Fitting a Nanobody to Protein Acetyllysine N-acetyltransferase

How can a binder cover oily side chains without stranding the charged groups beside them? This site on protein acetyllysine N-acetyltransferase from Pseudomonadota mixes the two across its helices and loops. Burying nonpolar surface is generally favorable, but taking water away from a charge is costly unless a partner replaces it.

Target sequence: MFDMSQFRRIVVLTGAGISAESGLSTFRDGGGLWDNHRIDEVATPEAFDLNPDLVQRFYNQRRRAATKAQPNAAHLCLAQVEPQCEHWTLVSQNVDDLHQRAGSQHVLSMHGQLDQYLCVNCHKEGNITGELSTQDVCPHCHKVATLRPRIVWFGEMPLYLDDIMTNLMACDLFVAIGTSGTVYPAAGFVEIAKRNKAHTVMLNLDGTDNLLFDKTITGQASQIVPAYFYDELGFKR

Starting nanobody: QVQLVESGGGLVQAEGSLRLSCLVSGDTSGYLFMGWYRQAPGKQREFVARIFGDGSTEYADSVRGRFTISKDNSKKTLYLQMGSLQPEDTAVYYCRLMAFGDYWGQGTQVTVSS

The two are predicted to dock like this:
């Protein structure tokens, strides 16, 4: 049962706005702060080198908050739509697991995930079931103090770039949800989708000045995402 | 952290050529694309050419066949080779890097006289 709507190949980008409605802190551009920490204190490789205990405590706190948060109606809607679409690509800027917990099966977490670690010595990855510390031993190479959050920090390469670009060039609908349309990554994604003749839609609390979006709907993601996908596009609840 | 500096602009006669350079400083190991944009007086900034992380390229219709984008990773430099220049190519040309961040250079003026 494919093609419940006029769009067959859909790319969705979600940002901080969808997670904020589930109670998670949001990144703020205006002072470079994330949950009362400067970005250069907690979200760069240099910050981790200078103060690894602070960085581990920051991400442990974010991980605990994400575990307590619940998916909202926007997460649930996107998960429900996925099996009804012939080609569905969900790209999340967020590092929480709310899309997955809502039932989304294929999520491209372009900035990594709070619940995963990376060993800086052997480069193997794994799941975090509690906290990370500077005293942890890598279960793969057995070296101490080599585990970091599997989070893409400023200056590092985003994940899944080839898959993301391939799907943006092929989609007939691009939807950005809960993110600014005038900055990375939405500003770049919409350019690629639009030049490849996709219909482009912004669903966000605030509007956008980016004219490359053919349509903008303003409101809370938990309200406007179900209204768009179920009521306007006709996907089944 | 990331800075982009354009050079190579100037005054050139119609049918002439110029090569623009964009030197990238800072960590640029990963990117969605790098590209060139231009803005003529009184007009909106427009896409000219871009190169993706896998080396593939895309061009605006107005420059296809006349301009060539390329990158030298060892020199951390993006190039735009512009040939068969016409007066309508007159603009400020901007280098852009779309990575973890959206970075723009200061622009370099290209003026094509008739």

Nothing here is measured in a lab: the structures are predicted, and each outcome is computed from them. Numbering runs sequentially along each chain, without an antibody scheme. Each trial edits the parent sequence, meaning the best nanobody so far.

At the start, binder Leu32, Phe33, Phe52, Met98 and Phe100 supply nonpolar contacts. Binder Arg50 and Arg96 form salt bridges with target Glu191, and binder Glu58 forms one with target Arg195.

Problem 1. What follows from changing phenylalanine 52 to methionine, arginine 96 to methionine and glycine 101 to serine?

Solution. The variant ranks far worse, with no reliable predicted placement. In the parent sequence, Phe52 in CDR2 covers target Met165, Met169 and Ile192, while Gly101 in CDR3 grazes target Tyr184. Methionine supplies neither a ring nor a charge to pair with target Glu191, and either loss may matter.

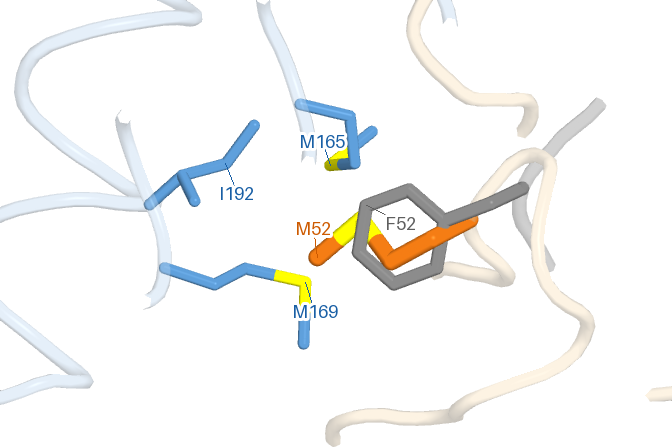
Phenylalanine 52 to methionine, with the old side chain gray, the new one orange, and target Met165, Met169 and Ile192 blue. These views use one predicted model apiece and draw its polar contacts as dashes; the description keeps to bonds found in a majority of the models.

Problem 2. How does CDR1 respond to changing leucine 32 to arginine and phenylalanine 33 to asparagine?

Solution. This pair ranks far worse and leaves the binding geometry uncertain. Leu32 lies against target Leu161, Met165, Tyr184 and Phe189, and Phe33 against target Gly188 and Ile192. Polar replacements probably suit this oily surface poorly.

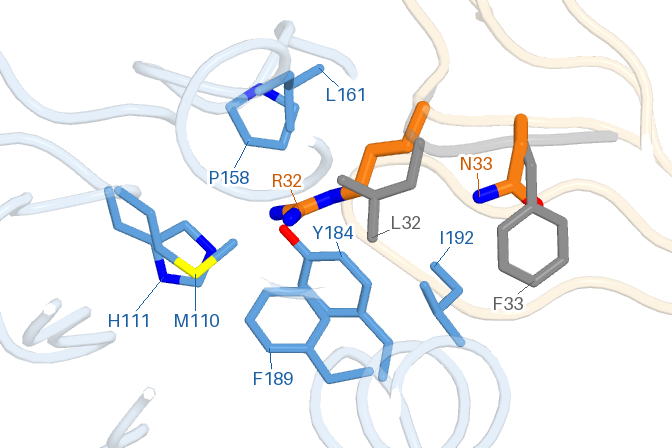
Leucine 32 to arginine and phenylalanine 33 to asparagine, overlaid on the parent pose near target Leu161, Tyr184, Phe189 and Ile192.

Problem 3. What about leucine 32 to glycine with aspartate 102 to glutamate?

Solution. It ranks far worse, and its contacts cannot be trusted. Glycine removes a well-packed side chain, which seems more disruptive than lengthening Asp102, a CDR3 residue that only brushes target Thr182, Tyr184 and Ala187.

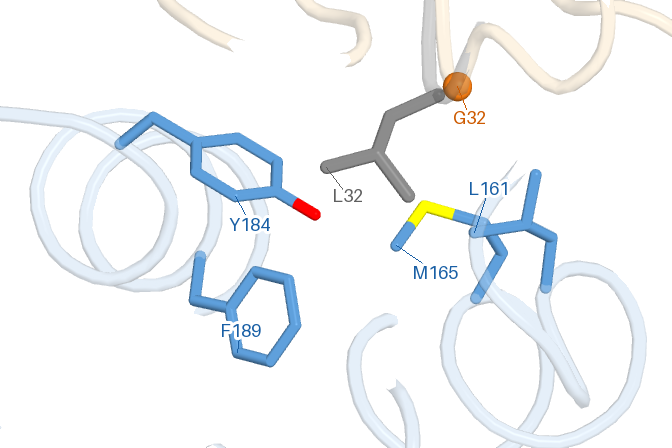
Leucine 32 to glycine, overlaid on the parent pose among target Leu161, Met165, Tyr184 and Phe189.

Problem 4. In CDR3, what comes of changing methionine 98 to arginine and glycine 101 to isoleucine?

Solution. The design ranks far worse, without a dependable pose. Met98 rests on target Tyr184, Ala187 and Gly188, with binder Gly101 at the edge. Added bulk or positive charge may be hard to accommodate here.

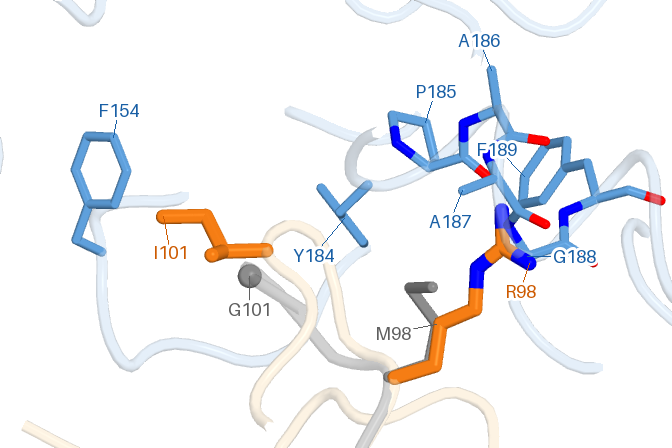
Methionine 98 to arginine and glycine 101 to isoleucine, overlaid on the parent pose near target Tyr184, Ala187 and Gly188.

Problem 5. How do leucine 32 to serine, phenylalanine 52 to tyrosine and phenylalanine 100 to methionine fare?

Solution. Together they rank far worse, and no clear placement emerges. Three packing positions change, including Phe100 in CDR3, which meets target His111, Val152, Trp153, Phe154 and Tyr184. Losing the leucine's nonpolar bulk is a plausible cause, though it is not isolated.

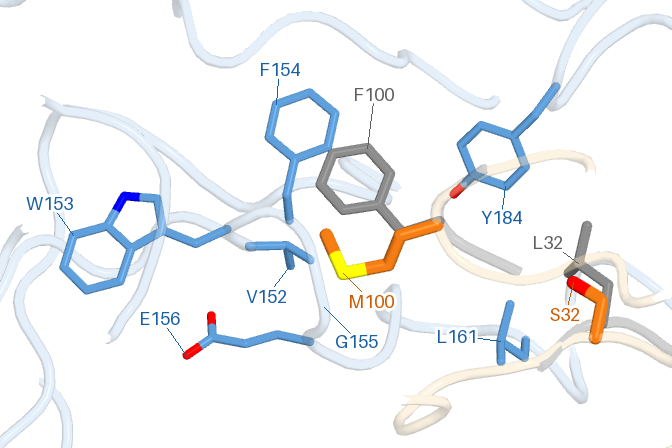
Phenylalanine 100 to methionine and leucine 32 to serine, overlaid on the parent pose near target Trp153, Phe154, Leu161 and Tyr184.

Problem 6. What happens on changing serine 29 to histidine, alanine 99 to valine and aspartate 102 to glutamate?

Solution. The result ranks far worse and has no settled pose. Ser29 in CDR1 skims target Gly155 and Met157, and the other two skim target Tyr184. Such light contacts do not explain the drop.

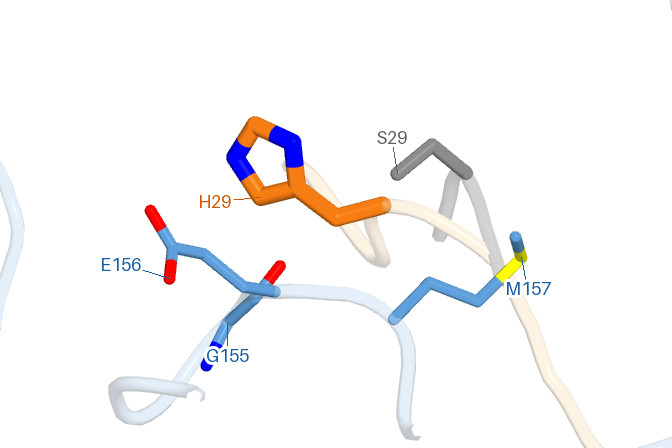
Serine 29 to histidine, overlaid on the parent pose beside target Gly155, Glu156 and Met157.

Problem 7. Where do glycine 30 to phenylalanine, alanine 99 to serine and phenylalanine 100 to glutamate leave the design?

Solution. It ranks better and becomes the parent sequence. Gly30 in CDR1 hardly reaches target Met157, whereas the new ring lies against target Met157, Pro158, Leu161 and Tyr184. Glu100 gives up the old ring's packing, and Ser99 stays peripheral. Binder Ser29 and Arg50 gain packing on target Glu156 and Glu191 respectively, while binder Glu58 loses its salt bridge. The CDR1 gains may outweigh these losses, but the edits share the credit.

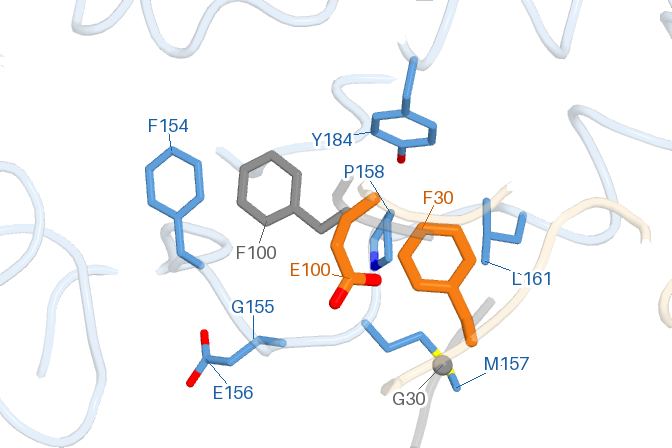
Phenylalanine 100 to glutamate and glycine 30 to phenylalanine, with target Phe154, Met157, Pro158, Leu161 and Tyr184.

Problem 8. In CDR2, what is the effect of aspartate 54 to asparagine and glutamate 58 to aspartate?

Solution. The pair ranks better, and both edits carry forward. Asp58 packs against target Arg195 and restores the salt bridge. Binder position 54 shifts its faint contact from target Met169 to Asp162, where a neutral amide may avoid repulsion. Either change could help, although binder Ser29 loses its packing.

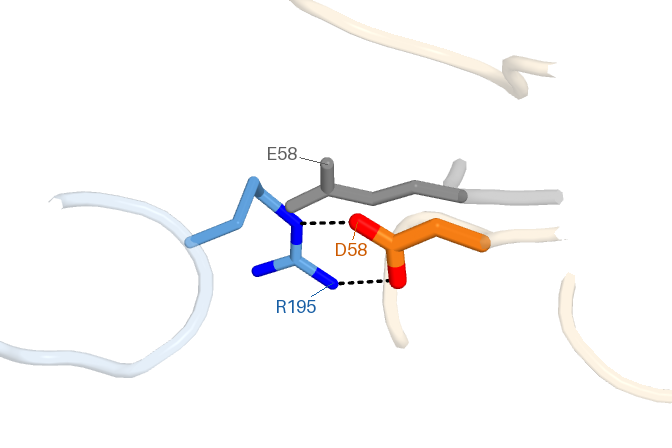
Glutamate 58 to aspartate, beside target Arg195.

Problem 9. What results from phenylalanine 33 to tyrosine, phenylalanine 52 to glutamine and aspartate 58 to glutamate?

Solution. This set ranks far worse and cannot be placed reliably. Both binder rings touching target Ile192 give way to more polar groups, which may spoil the packing. The longer acid may also lose the bridge to target Arg195.

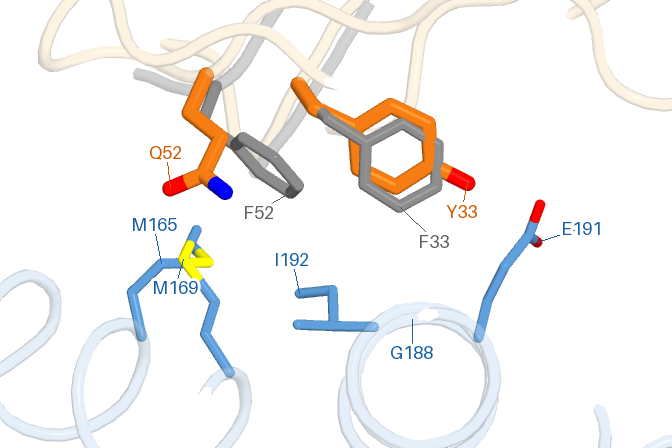
Phenylalanine 52 to glutamine and phenylalanine 33 to tyrosine, overlaid on the parent pose near target Met165, Met169 and Ile192.

Problem 10. How do phenylalanine 30 to tyrosine, asparagine 54 to glycine and glutamate 100 to aspartate compare?

Solution. They rank far worse, leaving the pose in doubt. Phe30 sits on target Pro158 and Tyr184, where a hydroxyl might lack a partner. The other two residues make only glancing contacts, so the cause remains unclear.

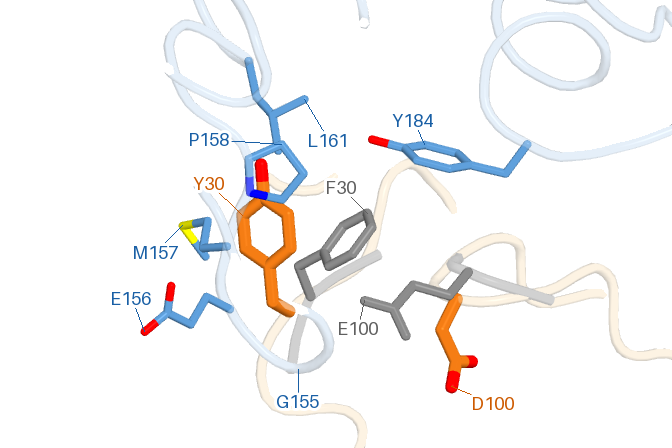
Phenylalanine 30 to tyrosine and glutamate 100 to aspartate, overlaid on the parent pose near target Glu156, Pro158 and Tyr184.

Problem 11. What if the edits are phenylalanine 52 to methionine, aspartate 58 to phenylalanine and arginine 96 to threonine?

Solution. The variant ranks far worse, with no convincing arrangement. It removes charges that pair with target Arg195 and Glu191, along with the ring over the target's methionines. Any of these could contribute.

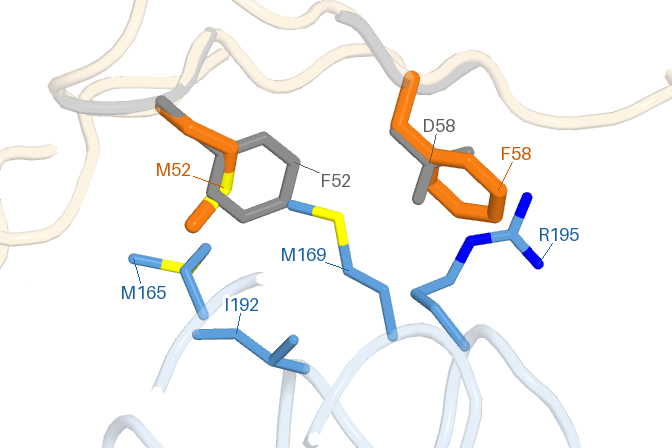
Phenylalanine 52 to methionine and aspartate 58 to phenylalanine, overlaid on the parent pose near target Met165, Met169, Ile192 and Arg195.

Problem 12. What comes of phenylalanine 52 to tyrosine, tyrosine 59 to phenylalanine and serine 99 to glutamate?

Solution. The combination ranks far worse, and its placement is unresolved. Tyr59 in CDR2 makes a backbone hydrogen bond to target Arg195, which phenylalanine could in principle keep, and Ser99 only grazes target Tyr184. The contacts offer no clear explanation.

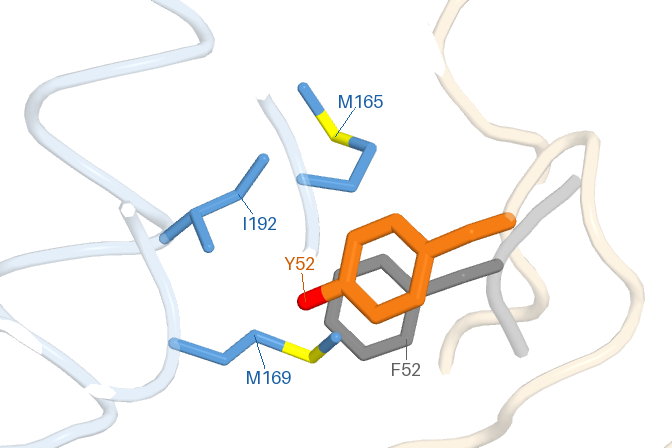
Phenylalanine 52 to tyrosine, with target Met165, Met169 and Ile192.

Problem 13. How does phenylalanine 52 to tyrosine fare alongside glycine 53 to isoleucine and methionine 98 to glutamate?

Solution. This design ranks better and takes over as the parent sequence. Tyr52 keeps the ring's contacts, so tyrosine is acceptable in this setting. Ile53 reaches target Leu161 where glycine has no steady contact, and Glu98 still packs against target Gly188 but no longer Ala187. Binder Asn54 now meets target Asp162 and hydrogen bonds to target Thr166, while binder Ser56 meets target Met169. Broader CDR2 coverage plausibly offsets losing binder Tyr37's hydrogen bond to target Glu191 and binder Asp58's packing on target Arg195.

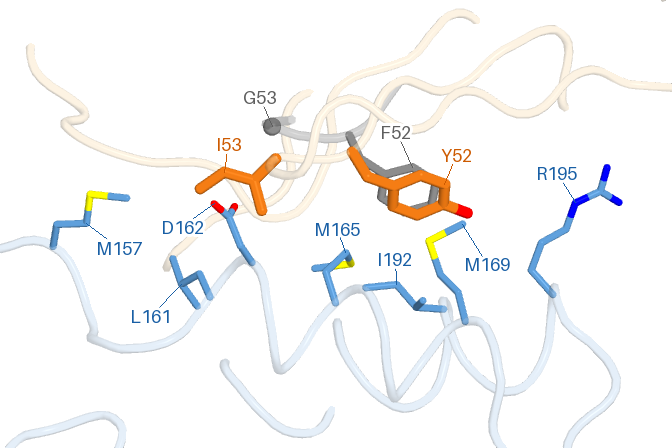
Phenylalanine 52 to tyrosine and glycine 53 to isoleucine, with target Leu161, Met165, Met169 and Ile192.

Problem 14. What about phenylalanine 33 to valine with aspartate 58 to tyrosine?

Solution. These rank far worse and yield no trustworthy pose. Valine may be too short to reach target Glu191 and Ile192 as the ring does, and tyrosine cannot keep the salt bridge to target Arg195.

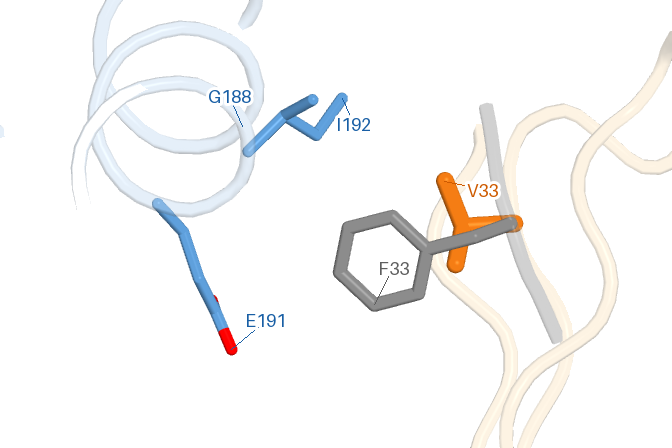
Phenylalanine 33 to valine, overlaid on the parent pose near target Gly188, Glu191 and Ile192.

Problem 15. What follows from tyrosine 52 to serine, serine 99 to asparagine and glutamate 100 to proline?

Solution. The design ranks far worse, with uncertain geometry. Serine probably cannot cover target Met165, Met169 and Ile192. Proline may also distort CDR3, where Glu100 rests on target Tyr184 and Ser99 brushes it.

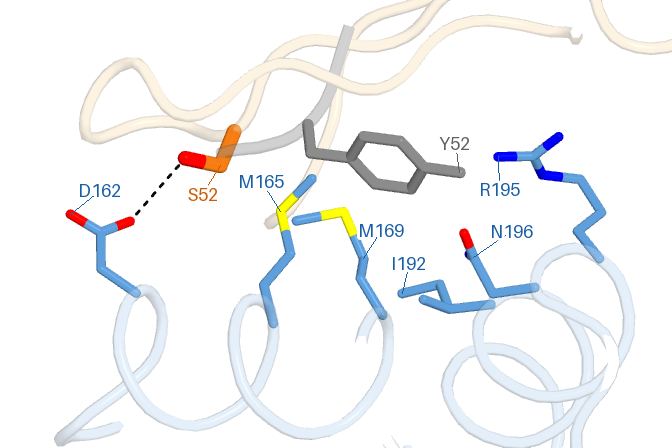
Tyrosine 52 to serine, with target Met165, Met169 and Ile192.

Problem 16. How do tyrosine 52 to asparagine, isoleucine 53 to phenylalanine and tyrosine 59 to methionine fare?

Solution. They rank far worse. Asn52 keeps target Met165 but loses Met169 and Ile192. Phe53 touches target Leu161 and now Asp162, and Met59 retains the backbone hydrogen bond. Elsewhere, CDR1 contacts shift, binder Asn54 loses its packing on target Asp162, and binder Arg50 loses its bridge to target Glu191. The uncovered patch and missing bridge probably outweigh the new contacts.

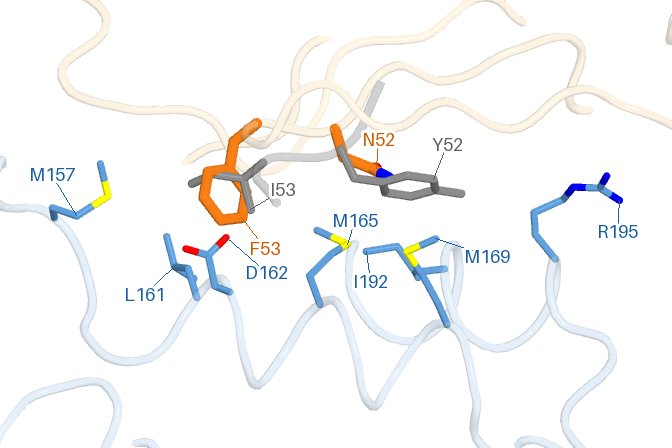
Tyrosine 52 to asparagine and isoleucine 53 to phenylalanine, with target Leu161, Asp162, Met165, Met169 and Ile192.

The best design carries the edits of trials 7, 8 and 13. It ranks far better than the start and has a confidently predicted interface.

Final sequence: QVQLVESGGGLVQAEGSLRLSCLVSGDTSFYLFMGWYRQAPGKQREFVARIYINGSTDYADSVRGRFTISKDNSKKTLYLQMGSLQPEDTAVYYCRLESEGDYWGQGTQVTVSS

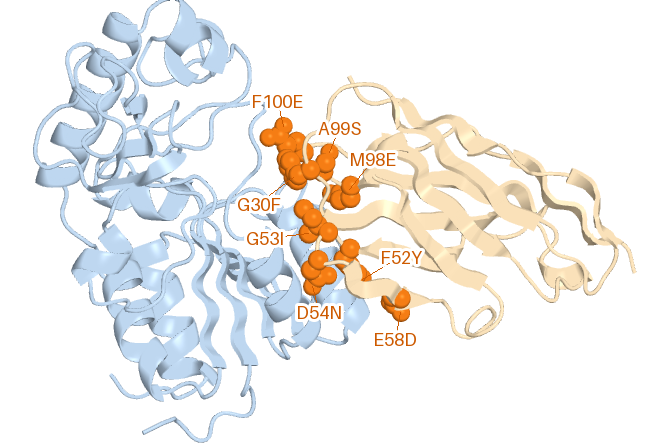
The final complex, with the target pale blue, the binder pale orange and side chains that differ from the start as orange spheres.

The predictions favor broad nonpolar coverage from CDR1 and CDR2. Binder Phe30 lies by target Met157 and Pro158, binder Leu32 by target Met165 and Phe189, binder Phe33 by target Ile192, and binder Ile53 by target Leu161. An aromatic ring at binder position 52 spans target Met165, Met169 and Ile192. The predictions also favor polar partners: binder Arg50 and Arg96 for target Glu191, binder Asp58 for target Arg195, and binder Asn54 for target Thr166. Glutamate is tolerated at binder positions 98 and 100.

They disfavor small or polar replacements at binder positions 32 and 33, losing the ring at 52, and removing the charges at 58 and 96. Since every trial combines edits, each of these preferences remains an inference.